The target is the sodium ion specific ATP synthase subunit beta from Bacillota.

Target sequence: MGKEHYETAREVQRYLQKYNELQDIIAILGMDELSDEDKKIVSRARKMIRFLAQPMFVAEKFTGMAGVYVRREDTVRGFKEILSGKHDDLPEAAFYNVGTIEDAVKKAETL

Starting nanobody, numbered sequentially along the chain: QVQLQESGGGLVQAGGSLRLSCAASGRTSSSYGMGWFRQAPGKEREFVTAIGSDGSSTNYADSVKGRFTISRDNAKNTAYLQMNSLKPEDTAVYYCAGGFGDIASDEDFYDYWGQGTQVTVSS

Backbone model:
């Protein structure tokens, strides 16, 4: 468990906590009342929430189901790309129910 | 848009001290972290140190621990890097970085970057 994993998890947590703090403002005043910086944080947080919902998959024959096998390194890379702003221009829906960040990018092309 | 401006670079003899400043202007989040990275000729940019928005959480690269101290003045939106016991291997362009990233050592977590200031440590 390396420094990259730890820092990535910490930054994900920081974004989700900030998003939680902003929920009352959003509910009362709407997204348009947020600063550009807070809008960016909210957008990245919402993408990460959707990416967290990626299918869990037990490889091999335990389930007998076709599923998505996602390595932990691929998951960490996905979060880092979201956190770095690389995908700030992609729709949030692209990040739901995908395995890797590359899947999300490809899905965004159809949205 | 946030802008960062470094100052305080220059030429110093080994064993000497130098203080860098990084002033942030424009709109920033109250959770804005600030850090320093450096790039020596022919090398990749590397993490030096970072300070969290609260001014108390810090992270230092092993190579500078005990010699460098980061601090910040939130009233002025400025971070400071006090560099003591300087060595020739500290010679580099020093970049200030900022963003919602806290004290992360990975440059990918920082959204805003200054233009850099040269630090040269002569032997």
């Amino acid at each position: 468990m390396g420094k990259e994993h730890y820092e990535t998890a910490r930054e994900v947590q920081r974004y989700l906590q900030k998003y939680n703090e902003l929920q009352d403002i959003i509910a009362i005043l709407g997204m348009d009342e947020l600063s550009d910086e807070d809008k960016k944080i909210v957008s990245r947080a919402r993408k990460m929430i959707r990416f967290l919902a990626q299918p869990m998959f037990v490889a091999e024959k335990f389930t007998g189901m076709a599923g998505v096998y996602v390595r932990r390194e691929d998951t960490v890379r996905g979060f880092k790309e979201i956190l770095s702003g690389k995908h700030d221009d992609l729709p949030e829906a692209a990040f739901y129910n995908v395995g890797t960040i590359e899947d999300a990018v490809k899905k965004a092309e159809t949205l | 848009q946030v802008q960062l401006q470094e100052s305080g670079g220059g030429l110093v003899q080994a064993g000497g001290s130098l203080r860098l400043s990084c002033a942030a202007s424009g709109r920033t989040s109250s959770s804005y972290g600030m850090g320093w990275f450096r790039q020596a000729p022919g090398k990749e940019r590397e993490f030096v140190t970072a300070i969290g928005s609260d001014g108390s959480s810090t992270n230092y690269a092993d190579s500078v621990k005990g010699r460098f101290t980061i601090s910040r003045d939130n009233a002025k939106n400025t971070a400071y890097l006090q560099m003591n016991s300087l060595k020739p291997e500290d010679t580099a362009v020093y970049y200030c970085a900022g963003g919602f990233g806290d004290i992360a050592s990975d440059e990918d977590f920082y959204d805003y970057w200054g233009q850099g200031t040269q630090v040269t440590v002569s032997s």

All structures and binding effects here are computed rather than measured.

## Trial 1: positions 31, 100 and 112

With glycine in place of Ser31 and glutamate in place of both Phe100 and Tyr112, computed binding goes down sharply. In the baseline, our starting nanobody, Phe100 in the CDR3 loop packs against the target's Arg14, Tyr15, Lys18 and Ile41, while Tyr112 hydrogen-bonds to target Glu37 and Lys40. Ser31, in CDR1, only grazes the surface. No reliable pose emerges, plausibly because glutamate cannot replace aromatic packing.

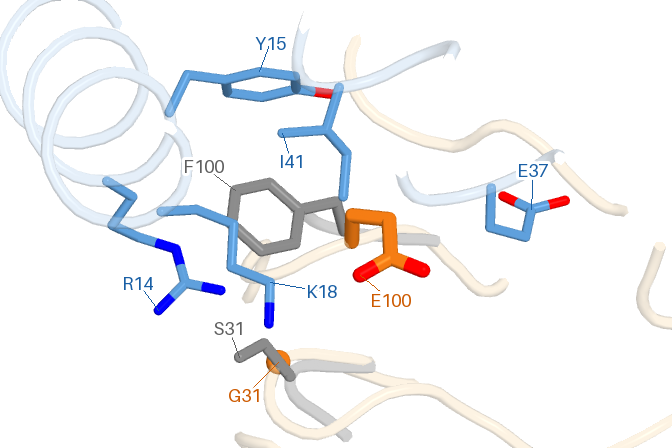
Glu100 and Gly31 overlaid on the baseline pose near target Arg14, Tyr15 and Lys18, with old side chains gray, new ones orange and target residues blue. Each close-up shows one of several predicted models, with close polar atoms joined by dashes; the text counts only contacts that most of the models share.

## Trial 2: positions 52, 102 and 107

Serine in place of both Gly52 and Asp102, with aspartate in place of Glu107, leaves predicted binding essentially unchanged. Position 102 trades salt bridges with target Arg10 and Arg14 for a hydrogen bond to Glu11, while the backbone bond to Arg14 shifts from binder Phe100 to Gly101. Positions 52 and 107 make no steady contact. The salt bridges appear replaceable, and the baseline stays.

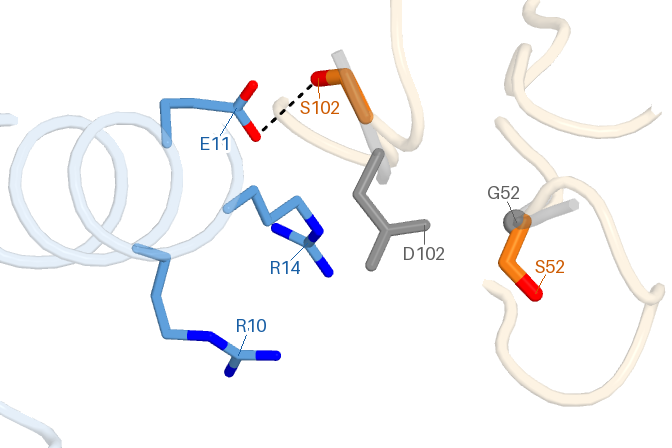
Ser102 and Ser52, with target Arg10, Glu11 and Arg14.

## Trial 3: positions 100 and 108

Leucine in place of Phe100 and asparagine in place of Asp108 are together expected to hurt greatly. Asp108 only brushes the target, so suspicion falls on position 100, where leucine lacks the ring's broad face. The variant's pose is too uncertain to confirm this.

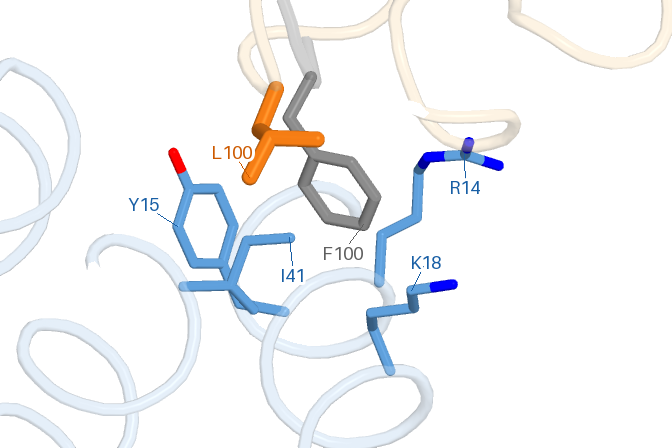
Leu100 with target Arg14, Tyr15, Lys18 and Ile41.

## Trial 4: position 28

Predicted binding is reduced by isoleucine in place of Thr28. This CDR1 threonine has no steady target contact and the variant has no dependable pose, so contacts offer no explanation.

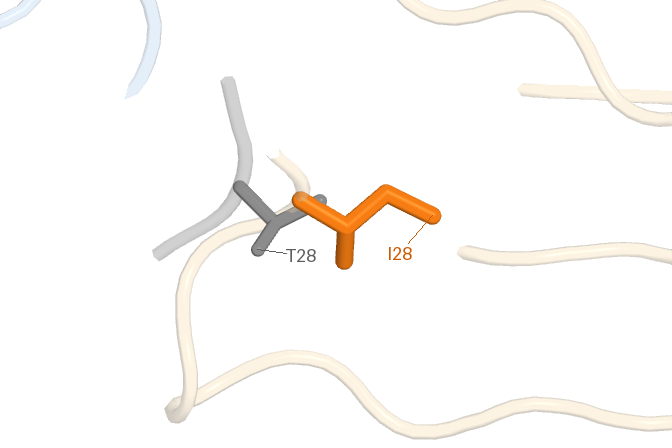
Ile28, with no target residue close enough to draw.

## Trial 5: positions 101, 106 and 108

Computed binding goes up with alanine in place of Gly101, threonine in place of Asp106 and glutamate in place of Asp108. Asp106 pairs with target Lys80 but sits near the like-charged Glu4. Neutral threonine removes that likely repulsion and hydrogen-bonds to target Glu7, while the longer Glu108 takes over the Lys80 salt bridge. Ala101 makes only light contact. Credit cannot be divided, and all three substitutions enter the baseline.

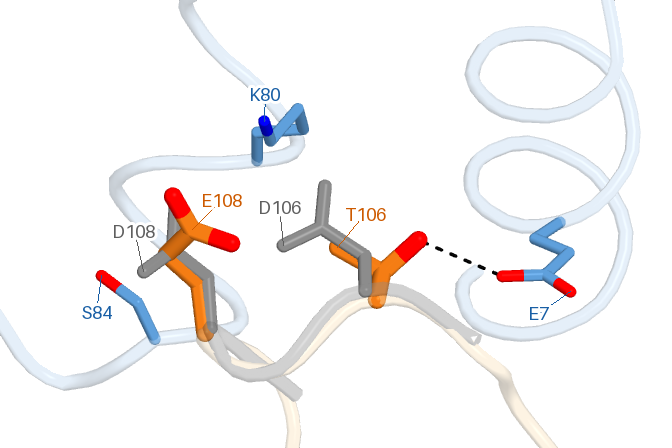
Thr106 and Glu108 with target Glu7, Lys80 and Ser84.

## Trial 6: positions 31 and 112

Lysine in place of Ser31, with valine in place of Tyr112, is expected to reduce affinity. Lys31 merely skims target Arg14, Lys18 and Glu21. Valine, short and without a hydroxyl, loses tyrosine's contacts with target Glu37 and Lys40, probably the greater cost.

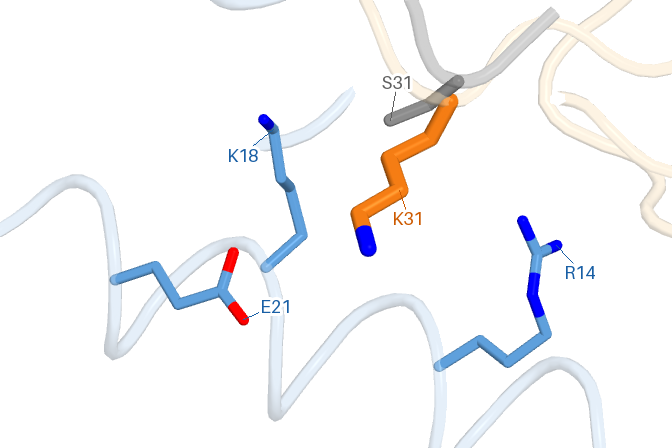
Lys31 with target Arg14, Lys18 and Glu21.

## Trial 7: positions 101, 102 and 109

Asparagine in place of Ala101, glutamate in place of Asp102 and arginine in place of Phe109 greatly reduce predicted binding. The baseline's Phe109 lies against target Glu7, Thr8, Glu11, Lys80 and Leu83. Even charged residues offer hydrocarbon stems for packing, which a ring may use better than arginine can. With no trustworthy pose, blame remains uncertain.

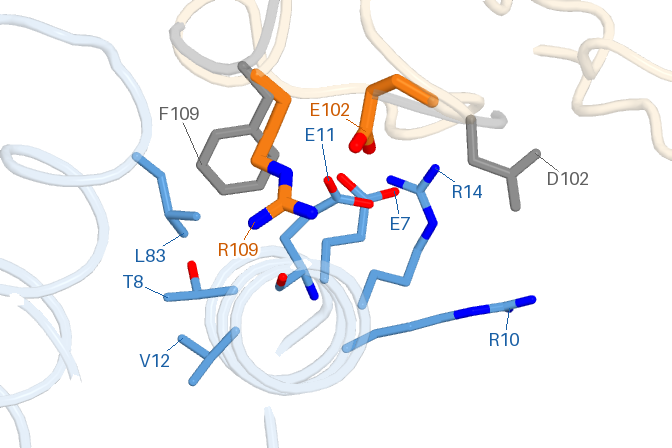
Arg109 and Glu102 overlaid on the baseline pose near target Glu7, Arg10, Glu11 and Leu83.

## Trial 8: position 59

With leucine in place of Asn59, predicted binding is about the same. This CDR2 position stays peripheral, brushing target Glu7 and now Lys3. Binder Asp102 loses its salt bridge to Arg10, while it and Ile103 gain backbone hydrogen bonds to target Glu11 and Arg10, respectively, perhaps an even trade. Asparagine is retained.

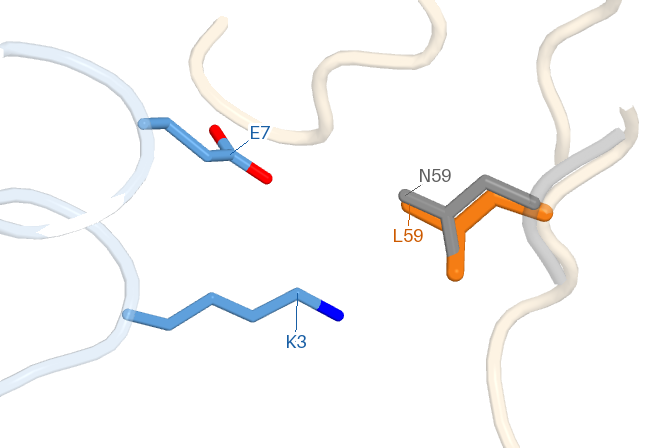
Leu59 with target Lys3 and Glu7.

## Trial 9: positions 27, 100 and 109

Leucine in place of Arg27, tyrosine in place of Phe100 and glutamine in place of Phe109 send computed binding far down. Arg27 has only slight contact with target Glu37, but both phenylalanines pack extensively. Removing one ring and adding a hydroxyl to the other may disrupt that fit, although no credible pose shows how.

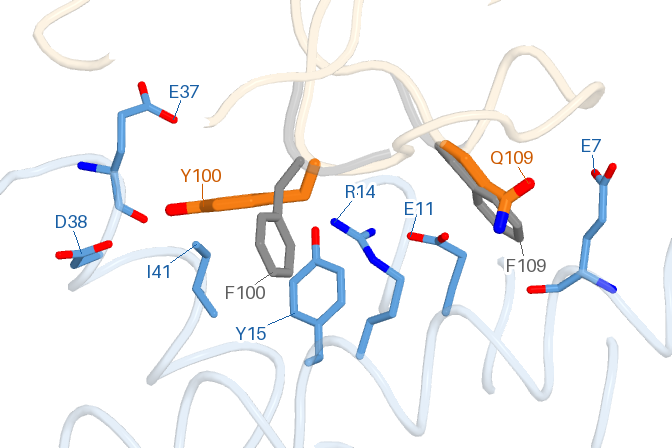
Tyr100 and Gln109 overlaid on the baseline pose near target Glu7, Glu11, Tyr15 and Ile41.

## Trial 10: positions 101 and 112

A large loss of affinity is expected from tyrosine in place of Ala101 and threonine in place of Tyr112. Tyr101 packs against target Glu11, and binder Asp102 gains a backbone bond there, but Phe100 loses its own to target Arg14. Thr112 makes no steady contact, suggesting that a hydroxyl needs tyrosine's reach here.

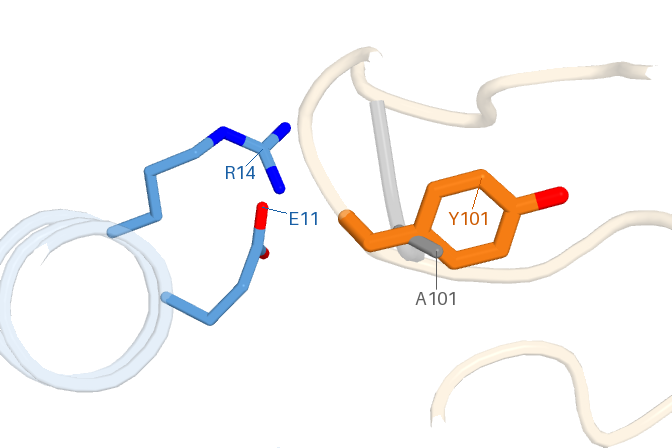
Tyr101 with target Glu11 and Arg14.

## Trial 11: position 105

Lysine in place of Ser105 is expected to hurt badly. Serine hydrogen-bonds to target Glu7 through both side chain and backbone. Lysine complements that acid in charge, yet the pose becomes unreliable, suggesting that compact geometry matters more.

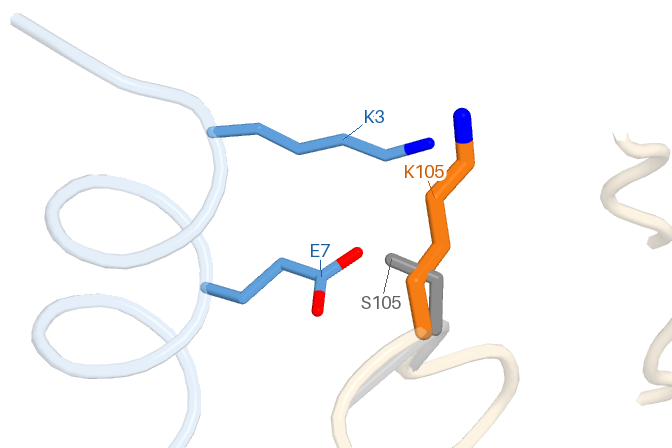
Lys105 overlaid on the baseline pose near target Lys3 and Glu7.

## Trial 12: positions 31, 101 and 108

Predicted binding is much reduced with tryptophan in place of both Ser31 and Ala101 and tyrosine in place of Glu108. Tyrosine cannot keep the salt bridge to target Lys80, and the tryptophans may crowd sites where small residues sit. No convincing pose separates these possibilities.

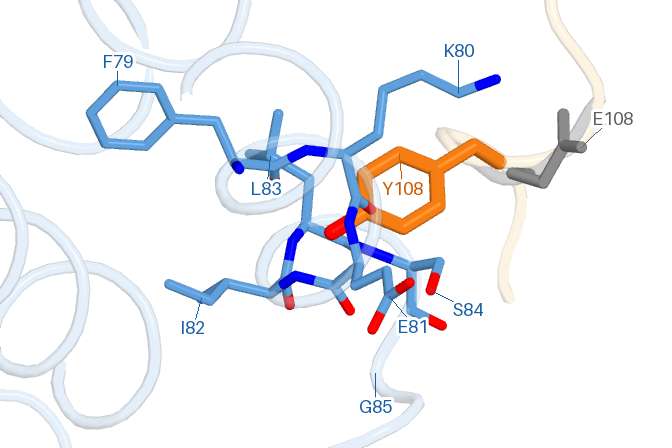
Tyr108 overlaid on the baseline pose near target Lys80, Leu83 and Ser84.

## Trial 13: positions 105 and 111

Threonine in place of Ser105 and proline in place of Asp111 lower computed binding steeply. Asp111, though near the like-charged target Glu37, forms salt bridges with Lys40 and Arg44. Proline removes that charge and constrains the backbone, while threonine's added methyl may disturb bonding to target Glu7. The pose is uncertain, and either could be responsible.

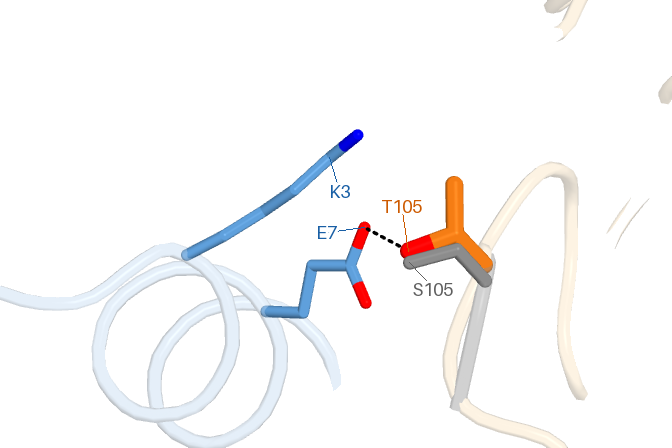
Thr105 with target Lys3 and Glu7.

## Trial 14: position 102

Phenylalanine in place of Asp102 is expected to enhance affinity. The salt bridge to target Arg10 gives way to packing against both Arg10 and Arg14, with backbone hydrogen bonds to Arg10 and Glu11. Arginine's flat charged group and long stem suit an aromatic partner, apparently better than an acidic one here. Phe102 joins the baseline.

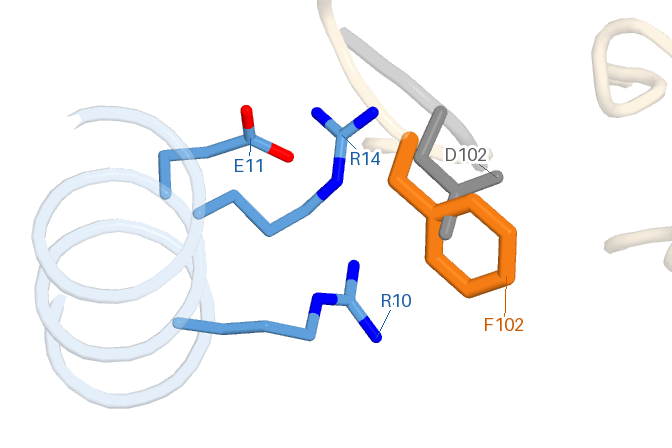
Phe102 with target Arg10, Glu11 and Arg14.

## Trial 15: position 104

Computed binding drops heavily with tyrosine in place of Ala104. Alanine lightly contacts target Glu7, Arg10 and Glu11, and the variant finds no reliable pose. Light contact need not mean spare room: the ring probably does not fit.

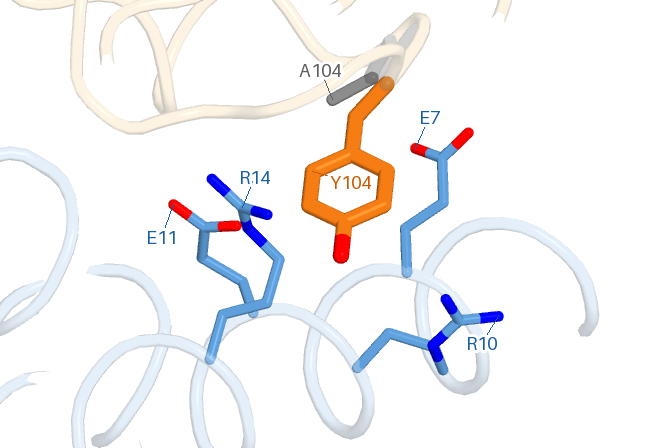
Tyr104 with target Glu7, Arg10, Glu11 and Arg14.

## Trial 16: positions 101, 105 and 106

With glycine in place of Ala101, leucine in place of Ser105 and serine in place of Thr106, predicted binding is severely reduced. Positions 105 and 106 both hydrogen-bond to target Glu7 in the baseline. Serine preserves a hydroxyl at 106, so bulky, nonpolar Leu105 is the likeliest cause, though the pose is unresolved.

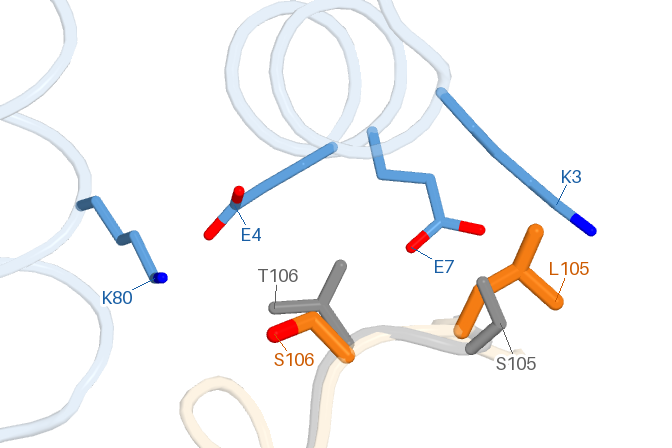
Leu105 and Ser106 overlaid on the baseline pose near target Lys3, Glu4, Glu7 and Lys80.

## Trial 17: positions 28 and 32

Predicted binding is improved by isoleucine in place of Thr28 and phenylalanine in place of Tyr32. Neither CDR1 position steadily contacts the target, before or after, so any effect is presumably indirect. Ile28 alone was predicted to hurt an earlier baseline, so Phe32 or the altered CDR3 may make the difference. Both substitutions are carried forward.

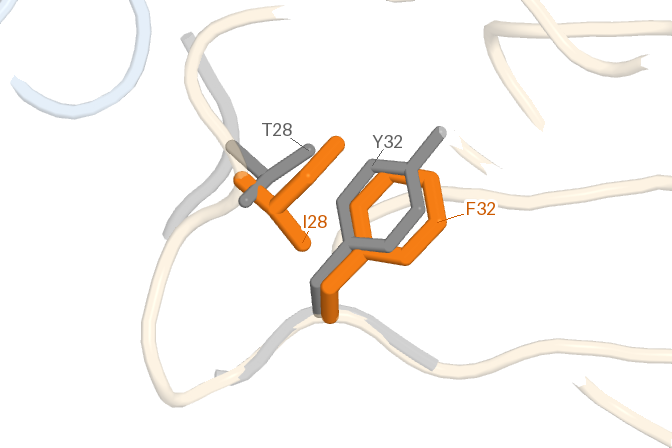
Phe32 and Ile28, with no target residue close enough to draw.

## Trial 18: position 112

Arginine in place of Tyr112 is expected to reduce affinity greatly. Tyrosine's packing on target Glu37 and hydrogen bonds to Glu37 and Lys40 disappear, and a positive charge now sits beside Lys40. Lost contacts and repulsion probably both contribute.

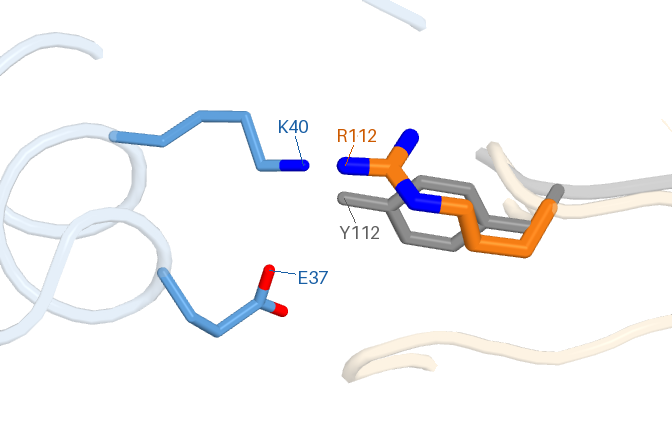
Arg112 with target Glu37 and Lys40.

## What the predictions favor

The best design comes from trial 17. It carries Ile28, Phe32, Ala101, Phe102, Thr106 and Glu108, with a confidently modelled interface and predicted binding far better than the start.

Final sequence: QVQLQESGGGLVQAGGSLRLSCAASGRISSSFGMGWFRQAPGKEREFVTAIGSDGSSTNYADSVKGRFTISRDNAKNTAYLQMNSLKPEDTAVYYCAGGFAFIASTEEFYDYWGQGTQVTVSS

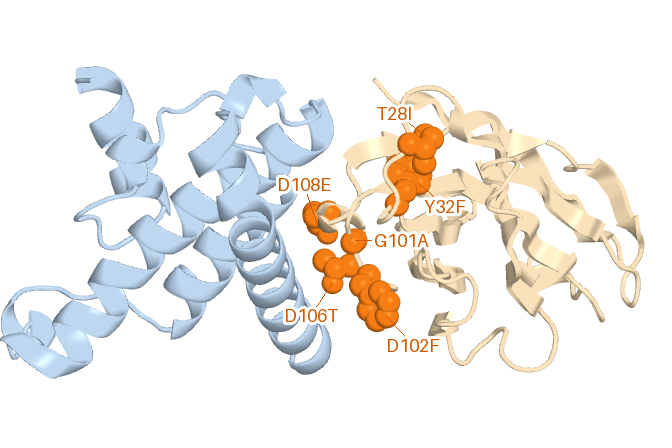
The final complex, target pale blue and binder pale orange, with side chains that differ from the start as orange spheres.

CDR3 carries the interface with the target's helices. Although this surface is highly charged, the predictions favor aromatic binder residues: Phe100 against target Arg14, Tyr15, Lys18 and Ile41, Phe102 against Arg14, and Phe109 across the patch including Thr8 and Leu83. Tyr112 adds a hydroxyl that reaches target Glu37 and Lys40.

Between these rings, they favor small hydroxyl side chains, Ser105 and Thr106, for target Glu7. Acids suit binder position 108, facing Lys80, and position 111, facing Lys40 and Arg44. Several of these preferences rest on combined substitutions and remain tentative.

The predictions argue against bulk at binder positions 104 and 105, and probably 101, against replacing the interface rings, and against like charges beside target Lys40 or, less certainly, Glu4.